The target was a D-Ala-D-Ala carboxypeptidase family metallohydrolase from Prevotellaceae, possibly a single domain of the full protein.

Target sequence: MMDLDLKERISQHFLVAEVVKTCSEDVDNTVINNARRLAETCLEPVRCRINRPLIVNSWYRSVKYNASVGGKRSSQHIRGEAVDIHLDADCWKIQLGELVPLFKHYADYDQLIVESSPTAHWLHVSHTERHENRHQYLRIKTH

Its binding site combined two helical patches with neighbouring loops. The binder was an antibody Fv, numbered here sequentially along each chain.

Starting design: VH: DVQLQESGPSLVKPSQTLSLTCSVTGDVPPGGRFSWIRKFPGNRLEYMGYVSYVGYTGYNPSLKSRISITRDTSKNQYYLDLNSVTTEDTATYYCANRGLLYWGQGTLVTVSA VL: DIVLTQSPATLSVTPGNSVSLSCRASQSVGNSLHWYQQKSHESPRLLIKFASQSMSGIPSRFSGSGSGTDFTLSINSVETEDFGMYFCQQSGARPLTFGGGTKLEIK

Modelled complex:
Amino acid sequence: MMDLDLKERISQHFLVAEVVKTCSEDVDNTVINNARRLAETCLEPVRCRINRPLIVNSWYRSVKYNASVGGKRSSQHIRGEAVDIHLDADCWKIQLGELVPLFKHYADYDQLIVESSPTAHWLHVSHTERHENRHQYLRIKTH
Amino acid sequence: DVQLQESGPSLVKPSQTLSLTCSVTGDVPPGGRFSWIRKFPGNRLEYMGYVSYVGYTGYNPSLKSRISITRDTSKNQYYLDLNSVTTEDTATYYCANRGLLYWGQGTLVTVSA
Amino acid sequence: DIVLTQSPATLSVTPGNSVSLSCRASQSVGNSLHWYQQKSHESPRLLIKFASQSMSGIPSRFSGSGSGTDFTLSINSVETEDFGMYFCQQSGARPLTFGGGTKLEIK
């Protein structure tokens, strides 16, 4: 997408640059609009309450990029409907536990997934307008 | 607990606007969607639409030219306006929250001359 | 719109017997099918979400099954407090739609 303005805000605390942080291939206005909805309905309510940055690991993924990282073909990342986030590394585990109740209370999420690998922990948050948000909470370990 | 209470007129004349208020008390989980649902005589339920805490709406296409759902987050109130009503809009109106988990008691609105 | 067809429209049962209520969708809704109970002059009460997940506080005699287009609510050993209307509702497509209901009544 040659016409992206990376400094443009999709919401009060989030930029287009964060939506395309790991991938800008094939991004379109539908993806950006989905990311805006996700930021406004899920991220901003929590961000404003904790008054600390939510650090984006991954947001939009093209179909090709999603496949290359082992993502499912049905992944909401492909539509800009999901984001993986964390807090500062030195307090990450304690702060992650605090984020889950805040998202459960303040966000209109589709999925809220605590994900962990041997080296990292992050929170996957999604929102969709394609169907009713499930308000589904999961904990998943990966390798 | 979350409590939802519908209020408004019980009788509305044809061609007028039906206006209802949903008042929410208790510890409200604002992250959900606030919806209006109506039950017609004969037990048919119809999902009318929603407003989110941040102001996004989604309406049943059968009603979208006539319906408006709004909110005032400072008052913890959610509003239904249904324009140009007919006798076919006679129903019990419910507000509901969080994926239709919490429902108000319902309010019967009769549309009659 | 997805049409949900409930059958039977009325089901008469003697307390202690078991019953099954059917809900069929005009197209697949995956597992996004929910069951409500509504007693006379009350608001609907969510019993089962996502086809088979019982809500907290719902008696274990209620269970749900099915996926796609065919769903069943089962009530094992019906009690007098179970009489009333039962509705299915889908959330797999917009707009959200409800079935026409099954009235469960005493025989």

Binder residues carry the prefix H: for the heavy chain or L: for the light chain, and target residues have no prefix. At the start, CDR-H2 lay against the helix bearing R37, E40 and T41, CDR-H1 met H105, Y106 and D108, and both chains reached the charged loop from E129 to R134. All structures and binding effects described here were computed, and none was measured. Each variant was compared with the baseline, the best design up to that point.

The first swap, H:D27G, removed a CDR-H1 aspartate that only grazed H105. It yielded a binder predicted to grip the target less firmly than the baseline. Glycine made no lasting contact, and H:R33 stopped packing against D108. The extra backbone freedom may have loosened CDR-H1. The starting design remained the baseline.

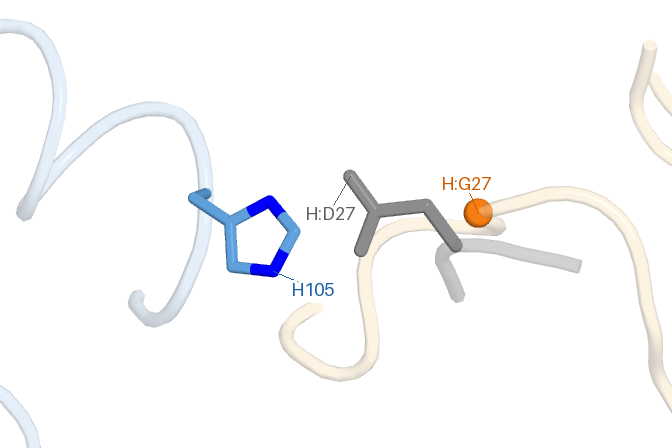
H:D27G beside H105, with the old side chain in gray, the new one in orange and target residues in blue. Only one of the repeated predictions is pictured each time, with dashes for its possible hydrogen bonds; some don't hold up in repeat predictions, and the text doesn't count them.

H:P30M replaced a proline in the same loop that rested on H105 and Y106. For this swap, computed binding was steady. Methionine still touched Y106 but met H105 through a hydrogen bond between backbones, apparently an even exchange. The proline stayed.

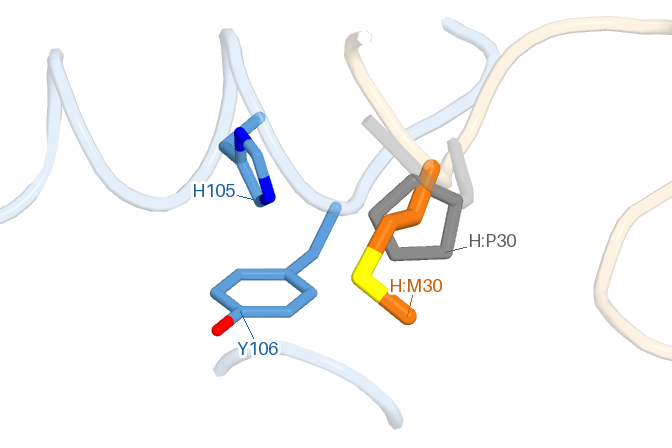
H:P30M with target residues H105 and Y106.

H:Y56L changed the CDR-H2 tyrosine that lay across R37, E40 and T41 and hydrogen-bonded to E40. Against the target, this form was predicted to perform worse than the baseline. Leucine reached only T41, and although H:V54 also picked up T41, L:S91 lost touch with E132. A shorter side chain without a donor probably could neither span the helix nor satisfy its glutamate, and the swap was dropped.

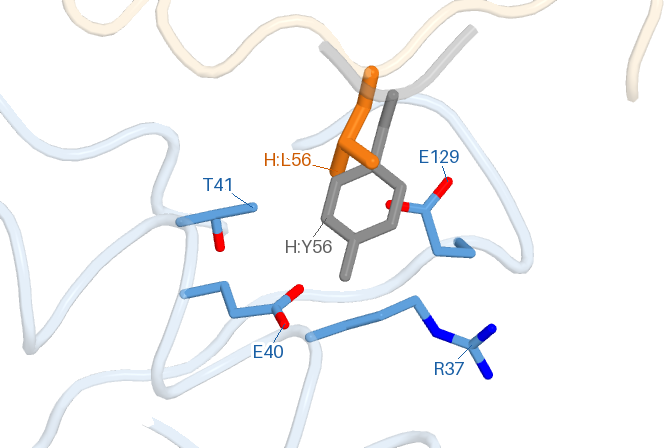
H:Y56L with target residues R37, E40, T41 and E129.

L:S91G removed a CDR-L3 serine side chain that sat against E132. This form of the binder gripped the target more tightly in the prediction and became the baseline. The glycine backbone hydrogen-bonded to that of E132, L:H34 gained both a hydrogen bond and packing with the glutamate, and L:F50 closed against it too. H:R33 gave up its salt bridge to E132. Clearing the side chain likely let E132 settle closer against the light chain.

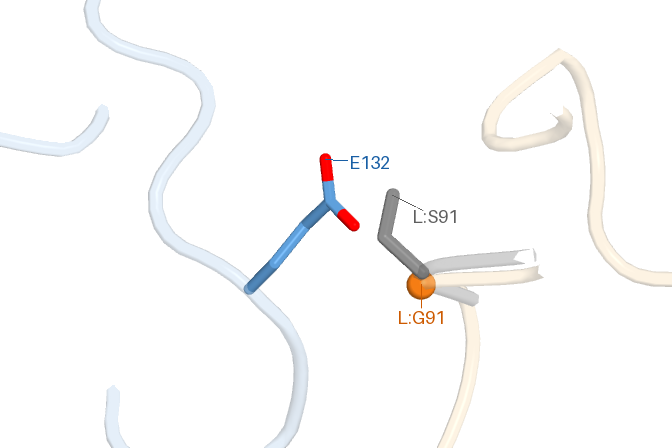
L:S91G with target residue E132.

L:G91D put aspartate in place of that glycine, whose contact was the backbone bond to E132. The modelled interface after this swap was plausibly far less stable. No reliable bound arrangement emerged, so there were no contacts to interpret. Crowding and repulsion between two carboxylates were reasonable suspects. Glycine was retained.

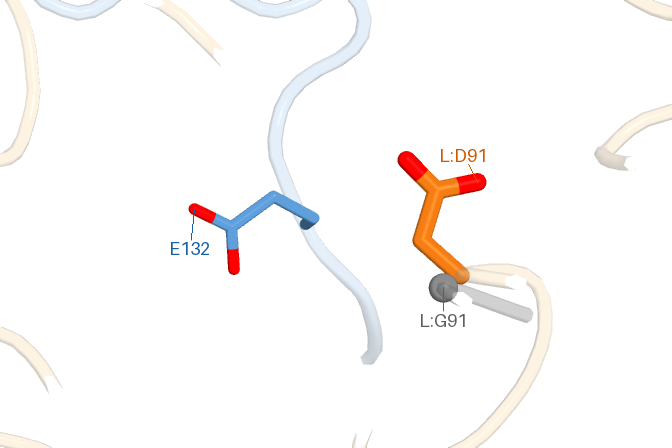
L:G91D with target residue E132.

H:Y56Q exchanged the tyrosine covering R37, E40 and T41 for glutamine. It yielded a binder expected to grip far less firmly than the baseline, and one that could not be placed on the target with confidence. Glutamine can donate hydrogen bonds, so the result suggested that a donor alone could not replace the broad aromatic face. The swap was discarded.

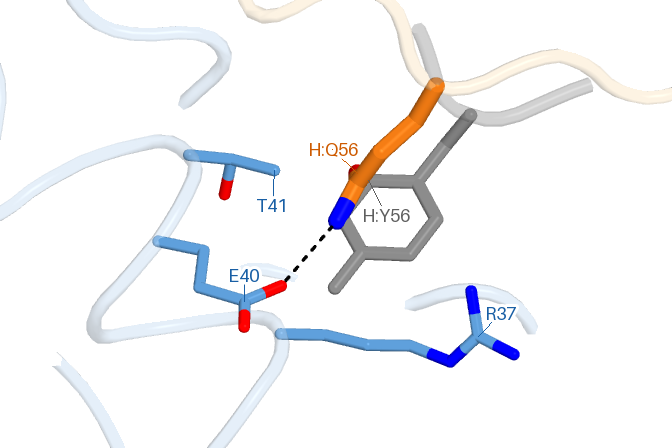
H:Y56Q with target residues R37, E40 and T41.

H:Y56W put tryptophan at the same position, where tyrosine covered the helix and bonded to E40. Predicted binding held steady. Tryptophan preserved all three packing partners and the hydrogen bond, probably because it too combines a flat ring with a donor. Elsewhere, H:Y50 gained a hydrogen bond to R37, while H:G31 lost its backbone bond to D108. The baseline kept tyrosine.

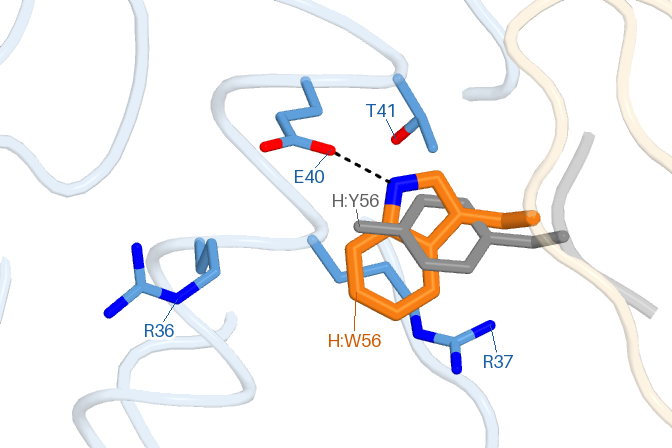
H:Y56W with target residues R36, R37, E40 and T41.

H:V28A shortened a CDR-H1 valine that had no persistent contact with the target. This form performed on a par with the baseline in the calculation. Alanine made no lasting contact either, suggesting that the position contributed little directly. The swap was not carried forward.

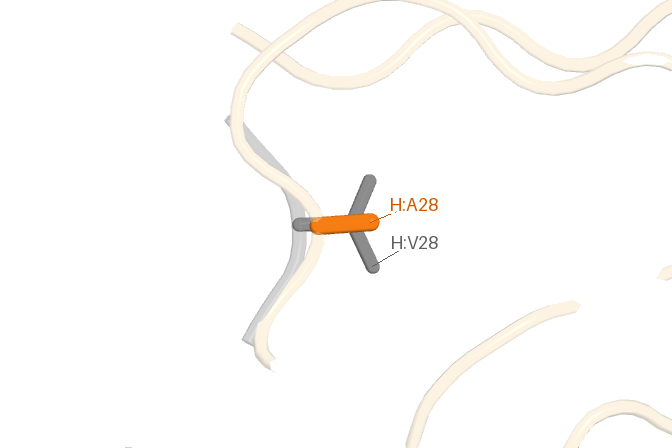
H:V28A, with no target residue near enough to be drawn.

L:R94L replaced a CDR-L3 arginine that formed a salt bridge with E129 and a hydrogen bond to its backbone. This form was predicted to grip the target more tightly. Leucine gave up both links and settled against R130 and H131, while L:H34 lost its packing on E132 but kept the hydrogen bond. Salt bridges pay a price in displaced water and side-chain freedom, so compact nonpolar packing may have been worth more here, especially as the heavy chain still engaged E129. The baseline became L:S91G/L:R94L.

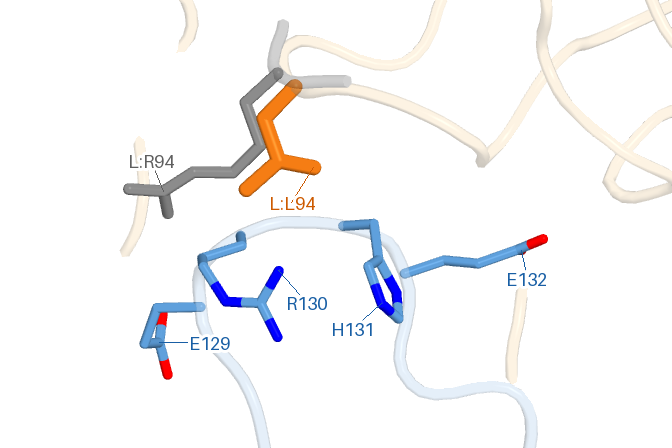
L:R94L with target residues E129, R130, H131 and E132.

H:Y50K substituted lysine for the CDR-H2 tyrosine that hydrogen-bonded to E129. The computed interface was plausibly less stable afterwards. Lysine formed a salt bridge with E129 but brought its positive charge near R37. The backbone bond from H:G31 to D108 and the contact of L:F50 with E132 also disappeared. Repulsion and these losses probably outweighed the new ion pair, and tyrosine stayed.

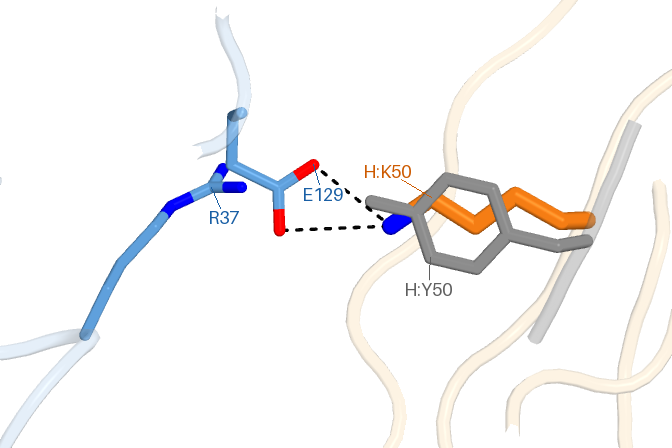
H:Y50K with target residues R37 and E129.

L:G91Y introduced a ring where glycine bonded to the E132 backbone. It yielded a binder modelled to grip far less firmly than the baseline. Tyrosine leaned on E132, and the H:G99 backbone gained a hydrogen bond to that glutamate. However, the original backbone bond vanished, along with the contacts of L:H34 and L:F50 with E132 and the packing of H:R33 on D108. The ring likely displaced E132 from its seat, and the swap was set aside.

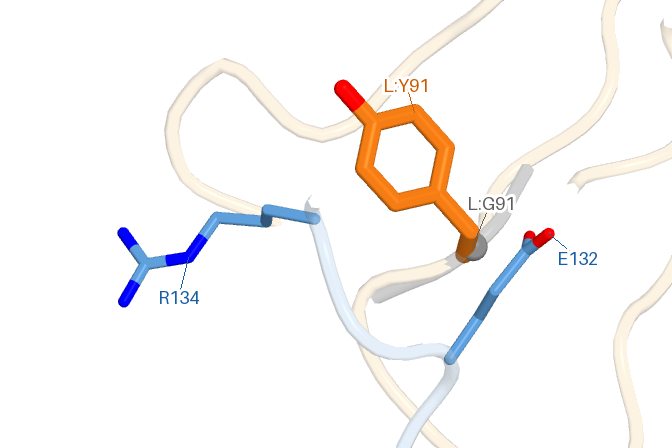
L:G91Y with target residues E132 and R134.

H:P30Q placed glutamine where proline touched H105 and Y106. For this variant, predicted binding was about unchanged. Like methionine, glutamine kept Y106 and made a backbone bond with H105, although here H:G31 lost its bond to D108. The position seemed to tolerate quite different side chains, and the baseline kept proline.

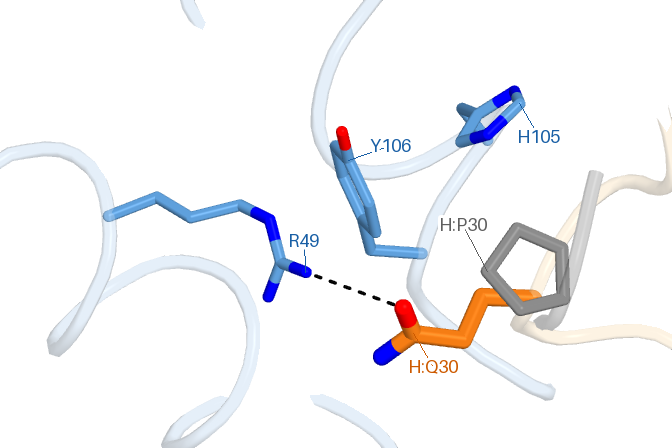
H:P30Q with target residues R49, H105 and Y106.

L:G91R set a positive side chain where glycine met the backbone of E132. Against the target, this form was predicted to perform far worse than the baseline. Arginine and L:L96 both touched E132, but no salt bridge formed with the new residue. The backbone bond, the L:H34 and L:F50 contacts with E132, and the packing of H:R33 on D108 were all lost. Space apparently mattered more than complementary charge, and glycine stayed.

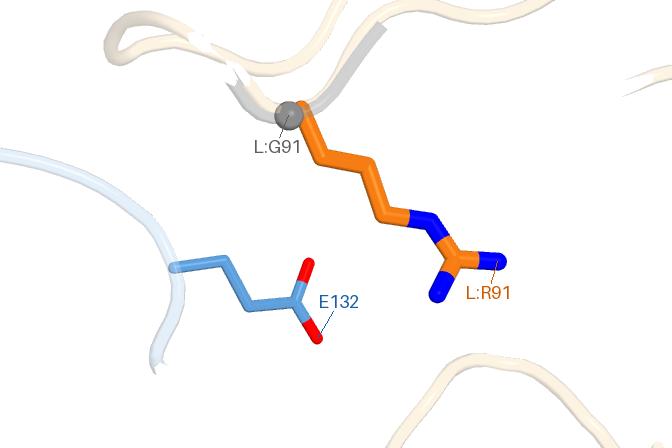
L:G91R with target residue E132.

H:G31W added a large side chain to the CDR-H1 glycine whose backbone bonded to those of H105 and D108. This form was expected to grip about as tightly as the baseline. Tryptophan traded both bonds for packing against H105, A107 and H135, and H:R33 lost a hydrogen bond to the T128 backbone. The new surface contact may simply have offset the lost bonds. The swap was not adopted.

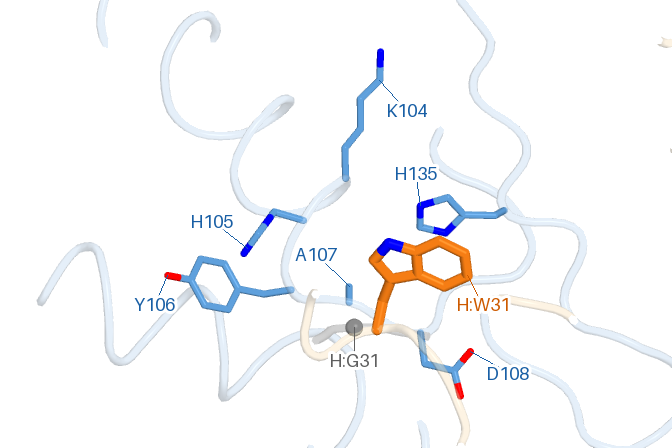
H:G31W with target residues including H105, A107, D108 and H135.

L:G91L put leucine at the glycine that bonded to the E132 backbone. The predicted interface was plausibly less stable. Leucine kept that bond and touched E132, which also gained a salt bridge from H:R33 and a hydrogen bond from the H:G99 backbone. Yet L:H34 and L:F50 again released E132, and H:R33 no longer packed against D108. Crowding was again the likely cause, perhaps softened by the surviving backbone bond. The baseline stood.

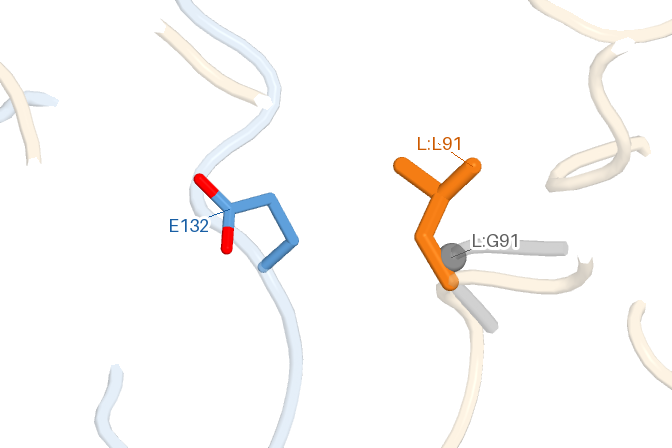
L:G91L with target residue E132.

H:Y56W was then tried with L:R94L present, again replacing the tyrosine that covered R37, E40 and T41 and bonded to E40. Computed binding was steady. Tryptophan reproduced those contacts, H:Y50 again bonded to R37, and H:G31 again lost D108. The two aromatic residues appeared interchangeable in both backgrounds, and tyrosine was kept.

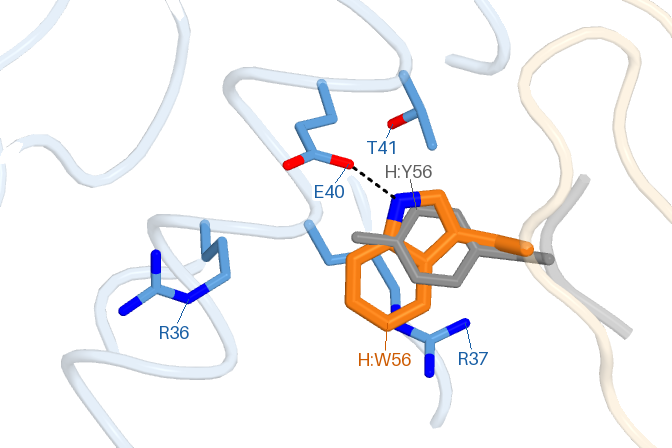
H:Y56W with target residues R36, R37, E40 and T41.

The best design overall was L:S91G/L:R94L, which had a confidently modelled interface and was predicted to bind far better than the start.

Final design: VH: DVQLQESGPSLVKPSQTLSLTCSVTGDVPPGGRFSWIRKFPGNRLEYMGYVSYVGYTGYNPSLKSRISITRDTSKNQYYLDLNSVTTEDTATYYCANRGLLYWGQGTLVTVSA VL: DIVLTQSPATLSVTPGNSVSLSCRASQSVGNSLHWYQQKSHESPRLLIKFASQSMSGIPSRFSGSGSGTDFTLSINSVETEDFGMYFCQQGGALPLTFGGGTKLEIK

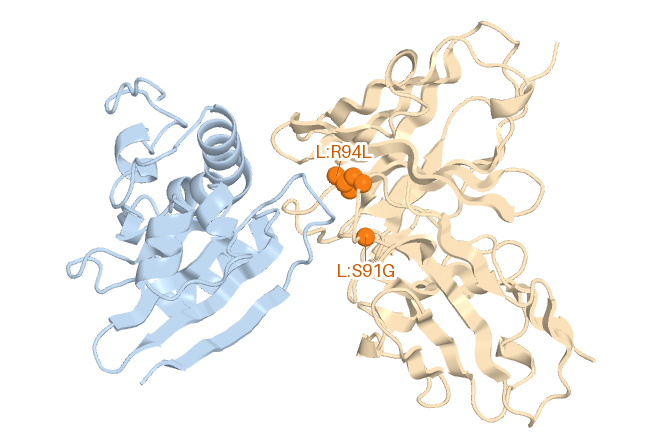
The whole final complex, with the target in pale blue, the binder in pale orange and the side chains changed by L:S91G/L:R94L as orange spheres.

For this target, the predictions favored room around E132 and nonpolar packing beside it. That meant glycine at L:91, with L:H34 and L:F50 holding the glutamate, and leucine at L:94 against R130 and H131. The helix bearing R37, E40 and T41 called for an aromatic hydrogen-bond donor at H:56, either tyrosine or tryptophan. E129 was served by neutral H:Y50 and by H:R33, which also paired with D108. CDR-H1 covered H105 and Y106 and tolerated the swaps tried at H:28, H:30 and H:31 without gaining from them. The predictions argued against adding a side chain at L:91, removing the ring at H:56, placing a positive charge near R37 from H:50, or replacing H:D27 with glycine.